# Mutations in a nanobody designed against an mRNA interferase

The target was an mRNA interferase from a Gammaproteobacteria bacterium.

Target sequence: MVENAISQQLDYGGIYLVRFDPAKGAEVGKQRPAIVLQSSSMLKAGVPTVLVCPLTSQMRPELEIIRVEIPSRDSLAQCSYAMVEHIRSISVRRITHRKLAQISQTEHSQLRDKVLIVMGFDV

Starting nanobody, numbered sequentially rather than by an antibody scheme: QVKLEESGGGLVQAGGSLRLSCAASGSISNIQFMGWFRQAPGKEREFVADILLDNGRQYYADSVKGRFTIYRDNYKNTVYLQMNSLKPEDTAVYYCNAYDSLTFALYWGQGTQVTVSS

The predicted pose of the binder on its target:
């Protein structure tokens, strides 16, 4: 299980390069950084797919309410924005490089709040 | 776009040394880090080492720590991998890569064979 070994090396809240191609329609495509949002217990157990939240370097003011800013740090060279409406499950084989950076506890809380907004909760 | 040219591979006896080089050319102003992966026959491609071009911070796979050293030139367009204390397990095709932080693209070289005989 190559996928289990890959999963066990991943950190919850870690930022990794993910290959999203091929994509259909308005799906996020290409390679880009993404936040792993799969629980640590599932990662340690070994899973073939993980939930990720892709990042963009482009701020669109009309989307600010559903974005979480991730300032540059470690191997994440530029300020990026988490696109919570594009959270998806991906094969762990789509992770193409080492860990670039890690989200903070504050950013995790912001992600949770933005997910609730996208899911239709009044927050 | 970005072109990567590797050199320095070859055949060496166990315990020996090799130095790999990778030169980047083209649209390189946003390359944040460069480094190396390797792929042995029948195995998955694995990370070896990379270096941040702006501050020289290095990252290594556990399997090569203490034996391999990555470093960059003064112009930040060429990286070197000094491989010491080579083992037969280091036998692989070594691929240079480069990461463009603006486009998030990974660029890859053609690969250079390293063969370590016992």

All structures and binding outcomes described here were computed, and none was measured.

## 1. F33L and R57H

Pairing F33L in CDR1 with R57H in CDR2 left predicted binding about the same, so the starting design remained the reference. Binder F33 had packed against target H97 and L100, while R57 formed a salt bridge with target D74. In a shifted pose, L33 rested against target R98 and H57 hydrogen-bonded to it. Binder L52, Y59 and Y99 gained contacts while Q32 and F37 lost some, suggesting a roughly even trade.

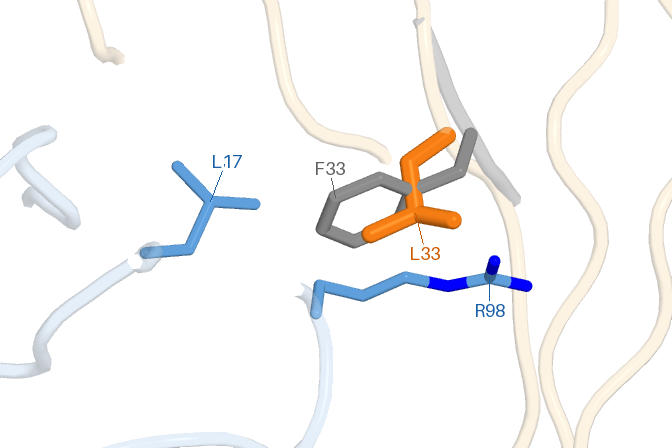
F33L near target L17 and R98, with the old binder laid onto the new pose, the old side chain gray, the new one orange and target residues blue. These views use one predicted model apiece and draw its polar contacts as dashes; the discussion ignores those that don't recur across predictions.

## 2. F33I

F33I was predicted to diminish binding sharply. The binder's ring had lain against target H97 and L100, but the isoleucine variant yielded no reliable pose. Because leucine had been tolerated alongside R57H, isoleucine's branching close to the backbone may have mattered as well as the missing ring.

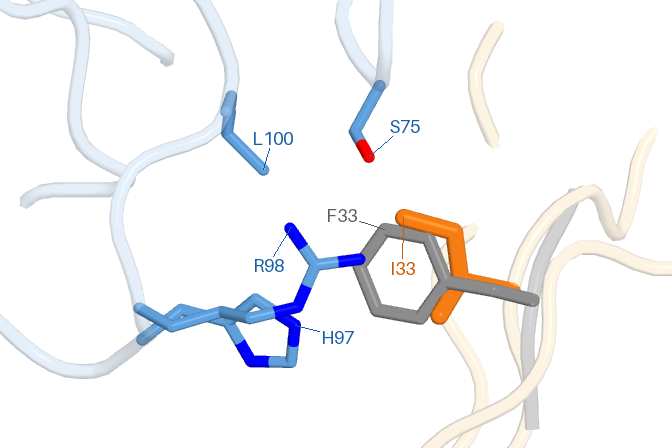
F33I with target S75, H97, R98 and L100.

## 3. Y59W

With Y59W in CDR2, predicted binding was far weaker. The binder's tyrosine had packed on target R98, as aromatic rings often do against arginine. The tryptophan variant could not be placed with confidence, perhaps because its larger indole ring was a poor fit there.

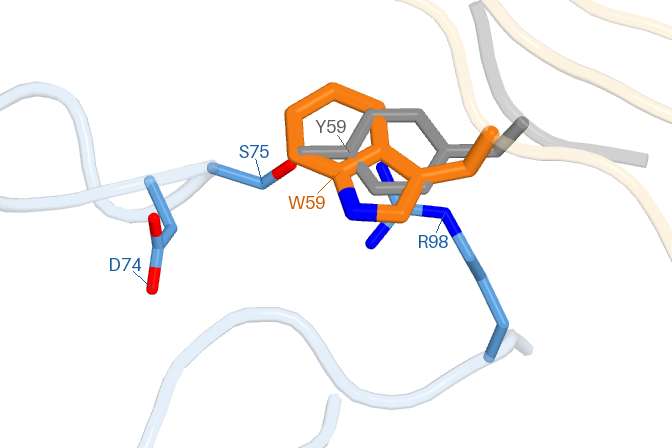
Y59W with target D74, S75 and R98.

## 4. L52F

The CDR2 mutation L52F also made predicted binding much weaker. Binder L52 had only grazed target D74, S75 and R98, and no dependable complex emerged with phenylalanine. Such light contacts explained little, although a rigid ring may have needed more room than was available.

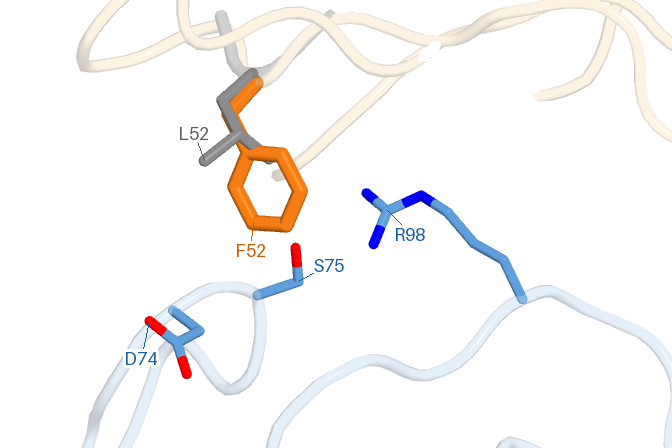
L52F near target D74, S75 and R98, with the variant laid onto the earlier design's pose.

## 5. Y59W and S101H

Combining Y59W with S101H in CDR3 was predicted to diminish binding. Binder W59 still lay against target R98. H101 kept the serine's backbone hydrogen bond to target Q78 and added packing on A77, but binder N97 lost its hydrogen bond to target H97. The decline was smaller than with Y59W alone, so histidine may have compensated in part, though it was never tested separately.

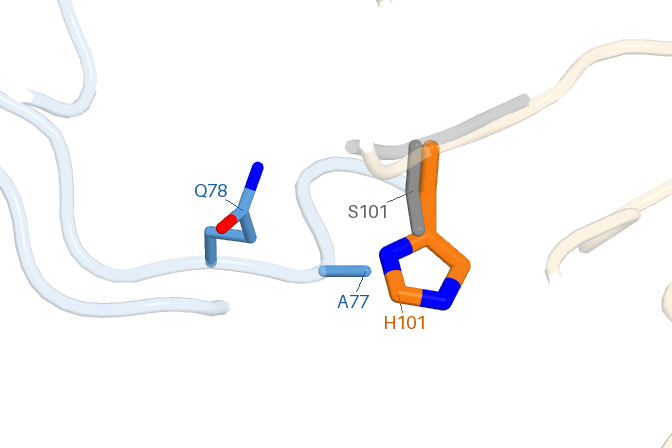
S101H with target A77 and Q78.

## 6. L102K

L102K in CDR3 gave stronger predicted binding, and this design became the reference. The binder's leucine had brushed target S57 and Q78, and the lysine made only glancing contact with Q78. These contacts did not account for the gain. Possibly a flexible, charged side chain suited this polar edge better than a hydrophobic one.

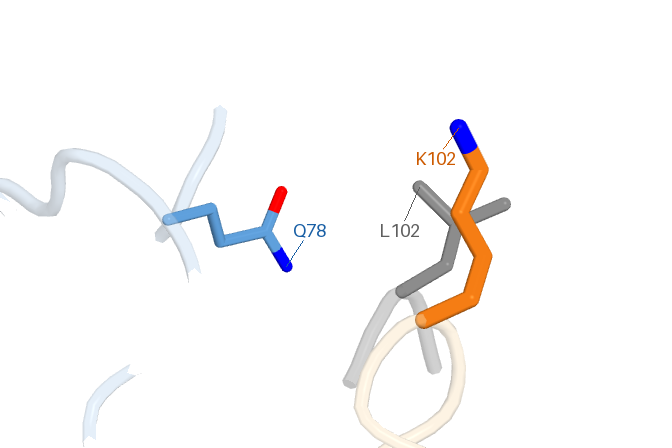
L102K with target Q78.

## 7. Q32W and F33N

Together, the CDR1 mutations Q32W and F33N were predicted to diminish binding greatly. Binder W32 retained the glutamine's packing on target S75 and A77, while its hydrogen bond moved from the backbone of S75 to that of D74. Binder F33 had packed on target S75, H97 and L100, whereas the small, polar N33 scarcely reached S75, H97 and R98. Lost packing was a plausible cause, but the mutations could not be separated.

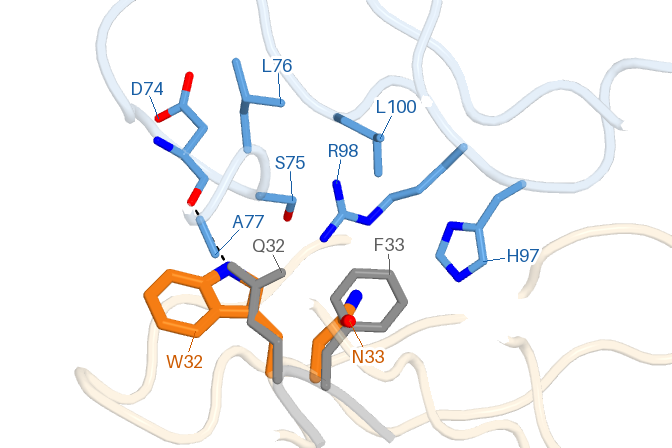
Q32W and F33N with target D74, S75, L76, A77, H97, R98 and L100.

## 8. Y59W with K102 present

When Y59W was added to the reference carrying K102, predicted binding was far weaker. The binder's tryptophan packed on target R98 as tyrosine had, and binder L52 gained contact with target S75. Nothing in these contacts explained the decline, but it agreed with the earlier designs containing W59.

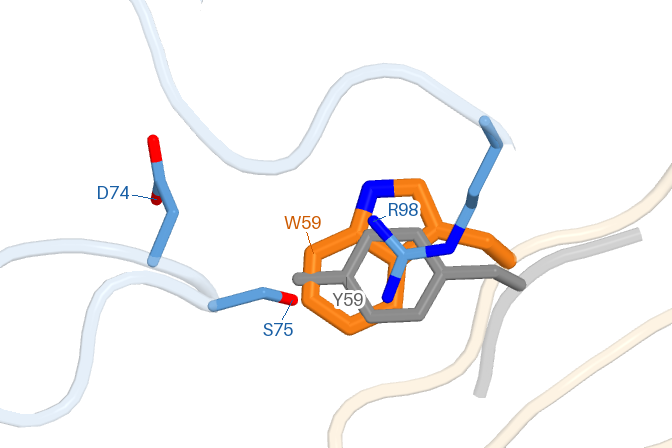
Y59W with target D74, S75 and R98.

## 9. D50E

D50E in CDR2 was predicted to diminish binding severely. Binder D50 had hydrogen-bonded to target H97 and packed against R98, with which it formed a salt bridge. Glutamate preserved the charge, yet the variant had no reliable pose. Its extra methylene probably carried the carboxylate out of position for these partners.

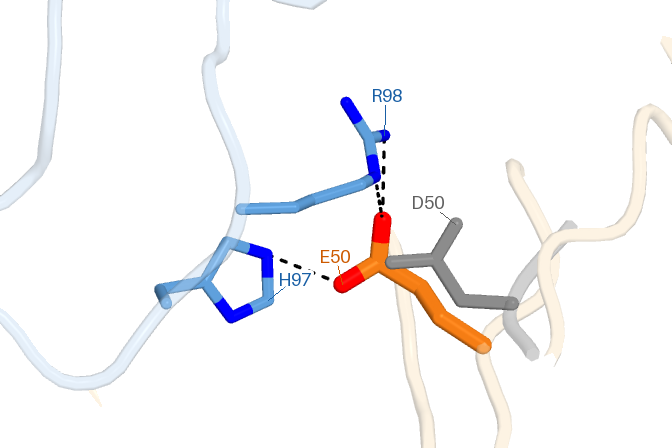
D50E with target H97 and R98.

## 10. L106F

Predicted binding became much weaker with L106F in CDR3. In this reference the binder's leucine packed on target L17, and phenylalanine extended the contact to Q31 and H97. However, binder F104 lost its backbone hydrogen bond to target Q31. The rigid ring may have gained packing at the cost of displacing the loop.

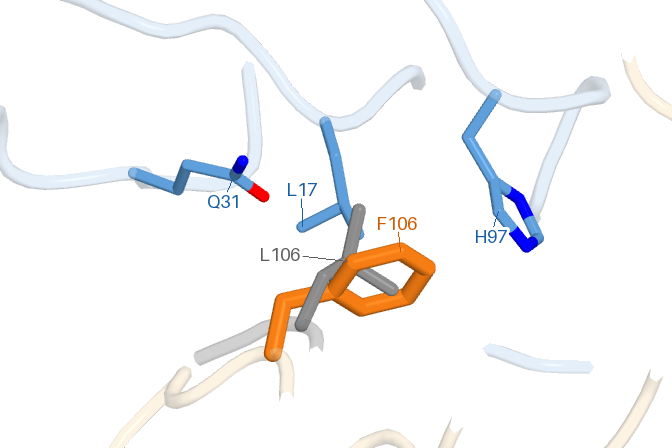
L106F with target L17, Q31 and H97.

## 11. Y59F and F104R

Y59F in CDR2 and F104R in CDR3 left predicted binding essentially unchanged, and neither was retained. Binder F59 still packed on target R98, suggesting that the tyrosine hydroxyl was dispensable. R104 kept a backbone hydrogen bond to target Q31 and packing on R32, but lost P33 and brought a like charge close to R32. Binder Y99 gained a hydrogen bond to the backbone of target Q31, possibly offsetting packing lost by binder Q32, F33 and L106.

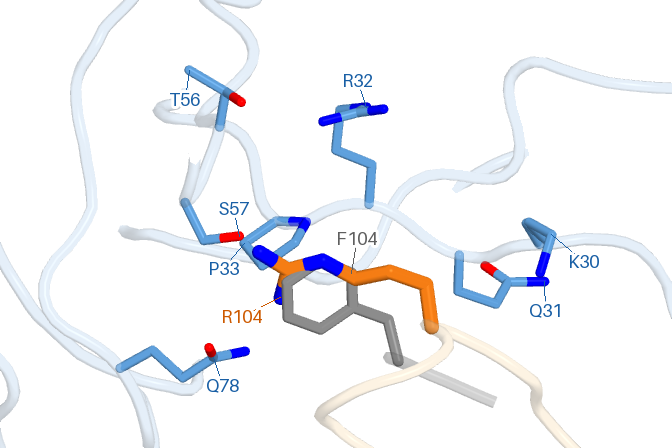
F104R with target K30, Q31, R32, P33, T56, S57 and Q78.

## 12. Y99W

Y99W in CDR3 was predicted to boost binding and was carried into a new reference. The binder's tyrosine had packed on target L17. Tryptophan covered both L17 and P33 and hydrogen-bonded to the backbone of Q31, so the indole seemed to offer a broader nonpolar face together with a well-placed donor. Binder Q32 gained a hydrogen bond to the backbone of target A77, and L52 gained packing on S75, although binder Q32 and L106 each gave up some packing.

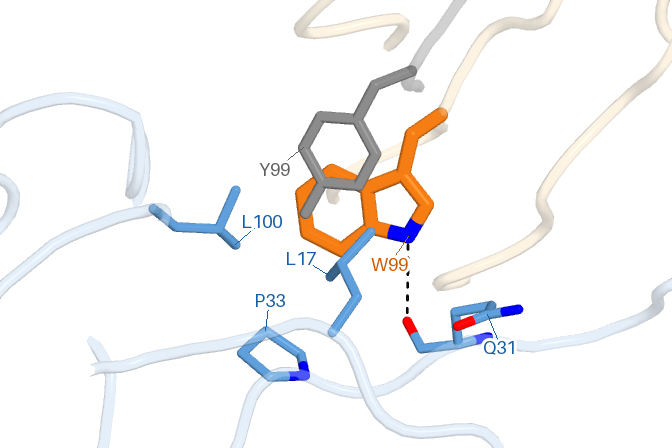
Y99W with target L17, Q31, P33 and L100.

## 13. Q32N and L106M

With Q32N in CDR1 and L106M in CDR3, predicted binding was stronger, and both joined the reference. The shorter binder N32 preserved hydrogen bonds to the backbone of target S75 and A77. M106 kept a backbone hydrogen bond with target G29 and packing on Q31, but lost H97.

The gains appeared elsewhere: binder W99 reached target L76, F104 reached T56, and the backbone of K102 hydrogen-bonded to S57. CDR3 may have settled more closely, though neither mutation could be credited alone.

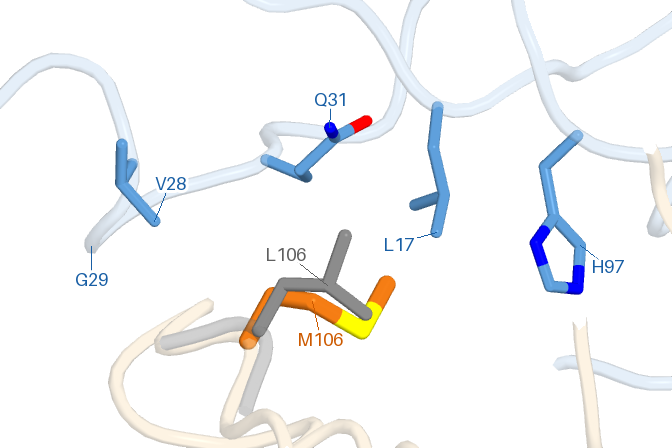
L106M with target L17, V28, G29, Q31 and H97.

## 14. K102Q

K102Q made little difference to predicted binding, so the reference kept lysine. Binder Q102 maintained the backbone hydrogen bond to target S57 but lost packing on Q78, and binder N32 lost packing on target A77. Position 102 therefore seemed to favor a long polar side chain without requiring positive charge.

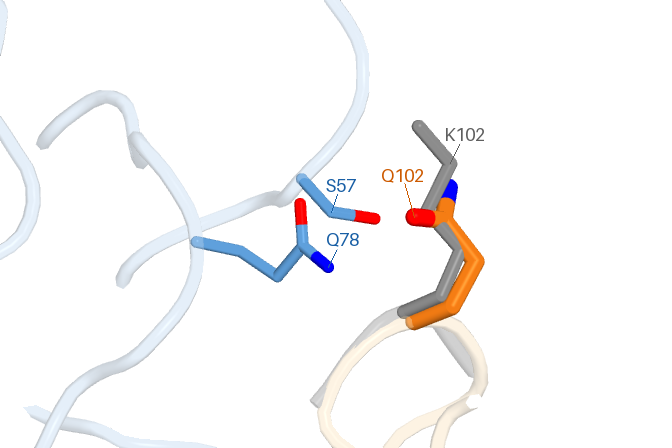
K102Q with target S57 and Q78.

## 15. D50W

For D50W, predicted binding was far weaker, and the complex could not be modelled with confidence. The mutation replaced the binder carboxylate that had engaged target H97 and R98 with a bulky, uncharged ring. Taken with D50E, this suggested that the site needed both the charge and the short reach of aspartate.

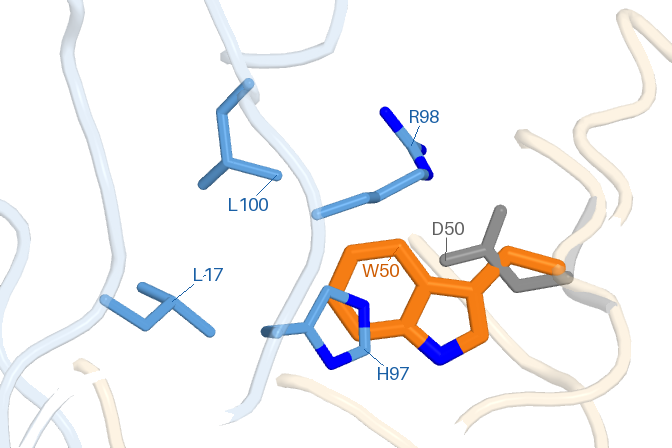
D50W near target L17, H97, R98 and L100, with the variant laid onto the earlier design's pose.

## 16. L52S

L52S was predicted to diminish binding markedly. Binder L52 packed on target S75 in the reference, whereas the serine variant found no dependable pose. Since the larger phenylalanine had also fared poorly, a medium-sized aliphatic side chain appeared to fit best, perhaps also by supporting CDR2.

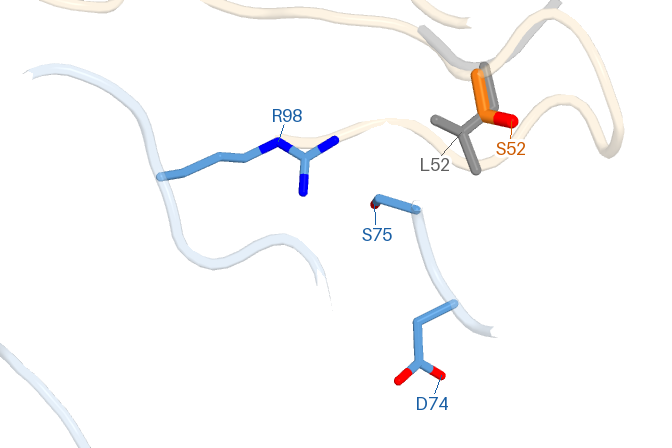
L52S near target D74, S75 and R98, with the variant laid onto the earlier design's pose.

## 17. R57Y

R57Y in CDR2 gave much weaker predicted binding and no reliable pose. Binder R57 had no persistent target contact in this reference, so the contacts offered no explanation. Histidine had been tolerated here alongside F33L, which argued against a strict need for arginine.

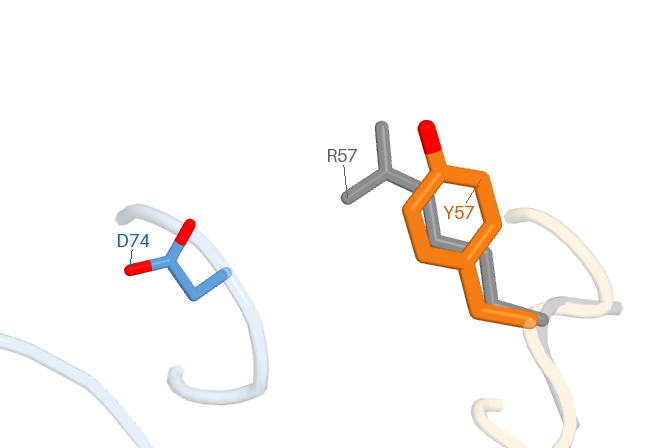
R57Y near target D74, with the variant laid onto the earlier design's pose.

## What the predictions favored

The best design was design 13, carrying Q32N, Y99W, L102K and L106M. Its predicted binding was far stronger than that of the starting nanobody, and its interface was modelled with confidence.

Final sequence: QVKLEESGGGLVQAGGSLRLSCAASGSISNINFMGWFRQAPGKEREFVADILLDNGRQYYADSVKGRFTIYRDNYKNTVYLQMNSLKPEDTAVYYCNAWDSKTFAMYWGQGTQVTVSS

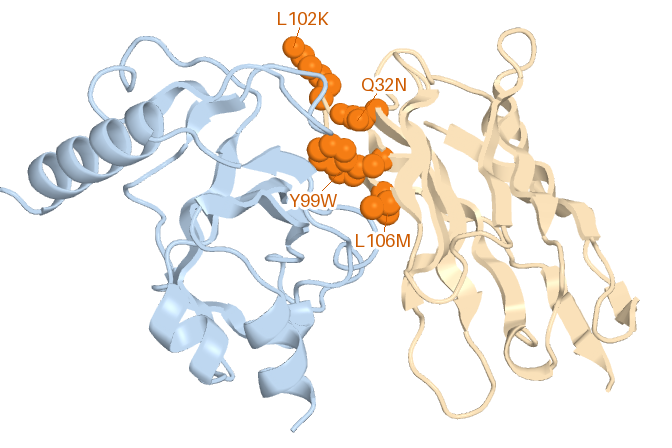
The final complex, with the target pale blue, the binder pale orange and side chains that differ from the start as orange spheres.

Around target H97 and R98, the predictions favored a short acidic side chain at binder position 50, surrounded by the aromatic rings of F33, F37, F47 and Y59. Binder E44 added a salt bridge to target R93, although it was never varied, nor were F37 and F47. Beside target S75 and A77, the preferred design used leucine at binder position 52 and an amide at 32 that could hydrogen-bond to the target backbone.

In CDR3, the predictions favored tryptophan at 99, covering target L17, P33 and L76, and a long polar residue at 102. Binder F104 and M106 held the backbone of target Q31 and G29 through their own backbones. Position 104 appeared to tolerate arginine, at least alongside Y59F, while 106 suited a flexible, nonaromatic side chain.

The predictions argued against lengthening or replacing binder D50, making L52 much larger or smaller, and introducing isoleucine at 33, tyrosine at 57, tryptophan at 59 or phenylalanine at 106. The pairing of W32 with N33 was also disfavored. Added bulk was favored at position 99, where it brought both packing and a hydrogen bond, but extra contact alone did not reliably strengthen predicted binding.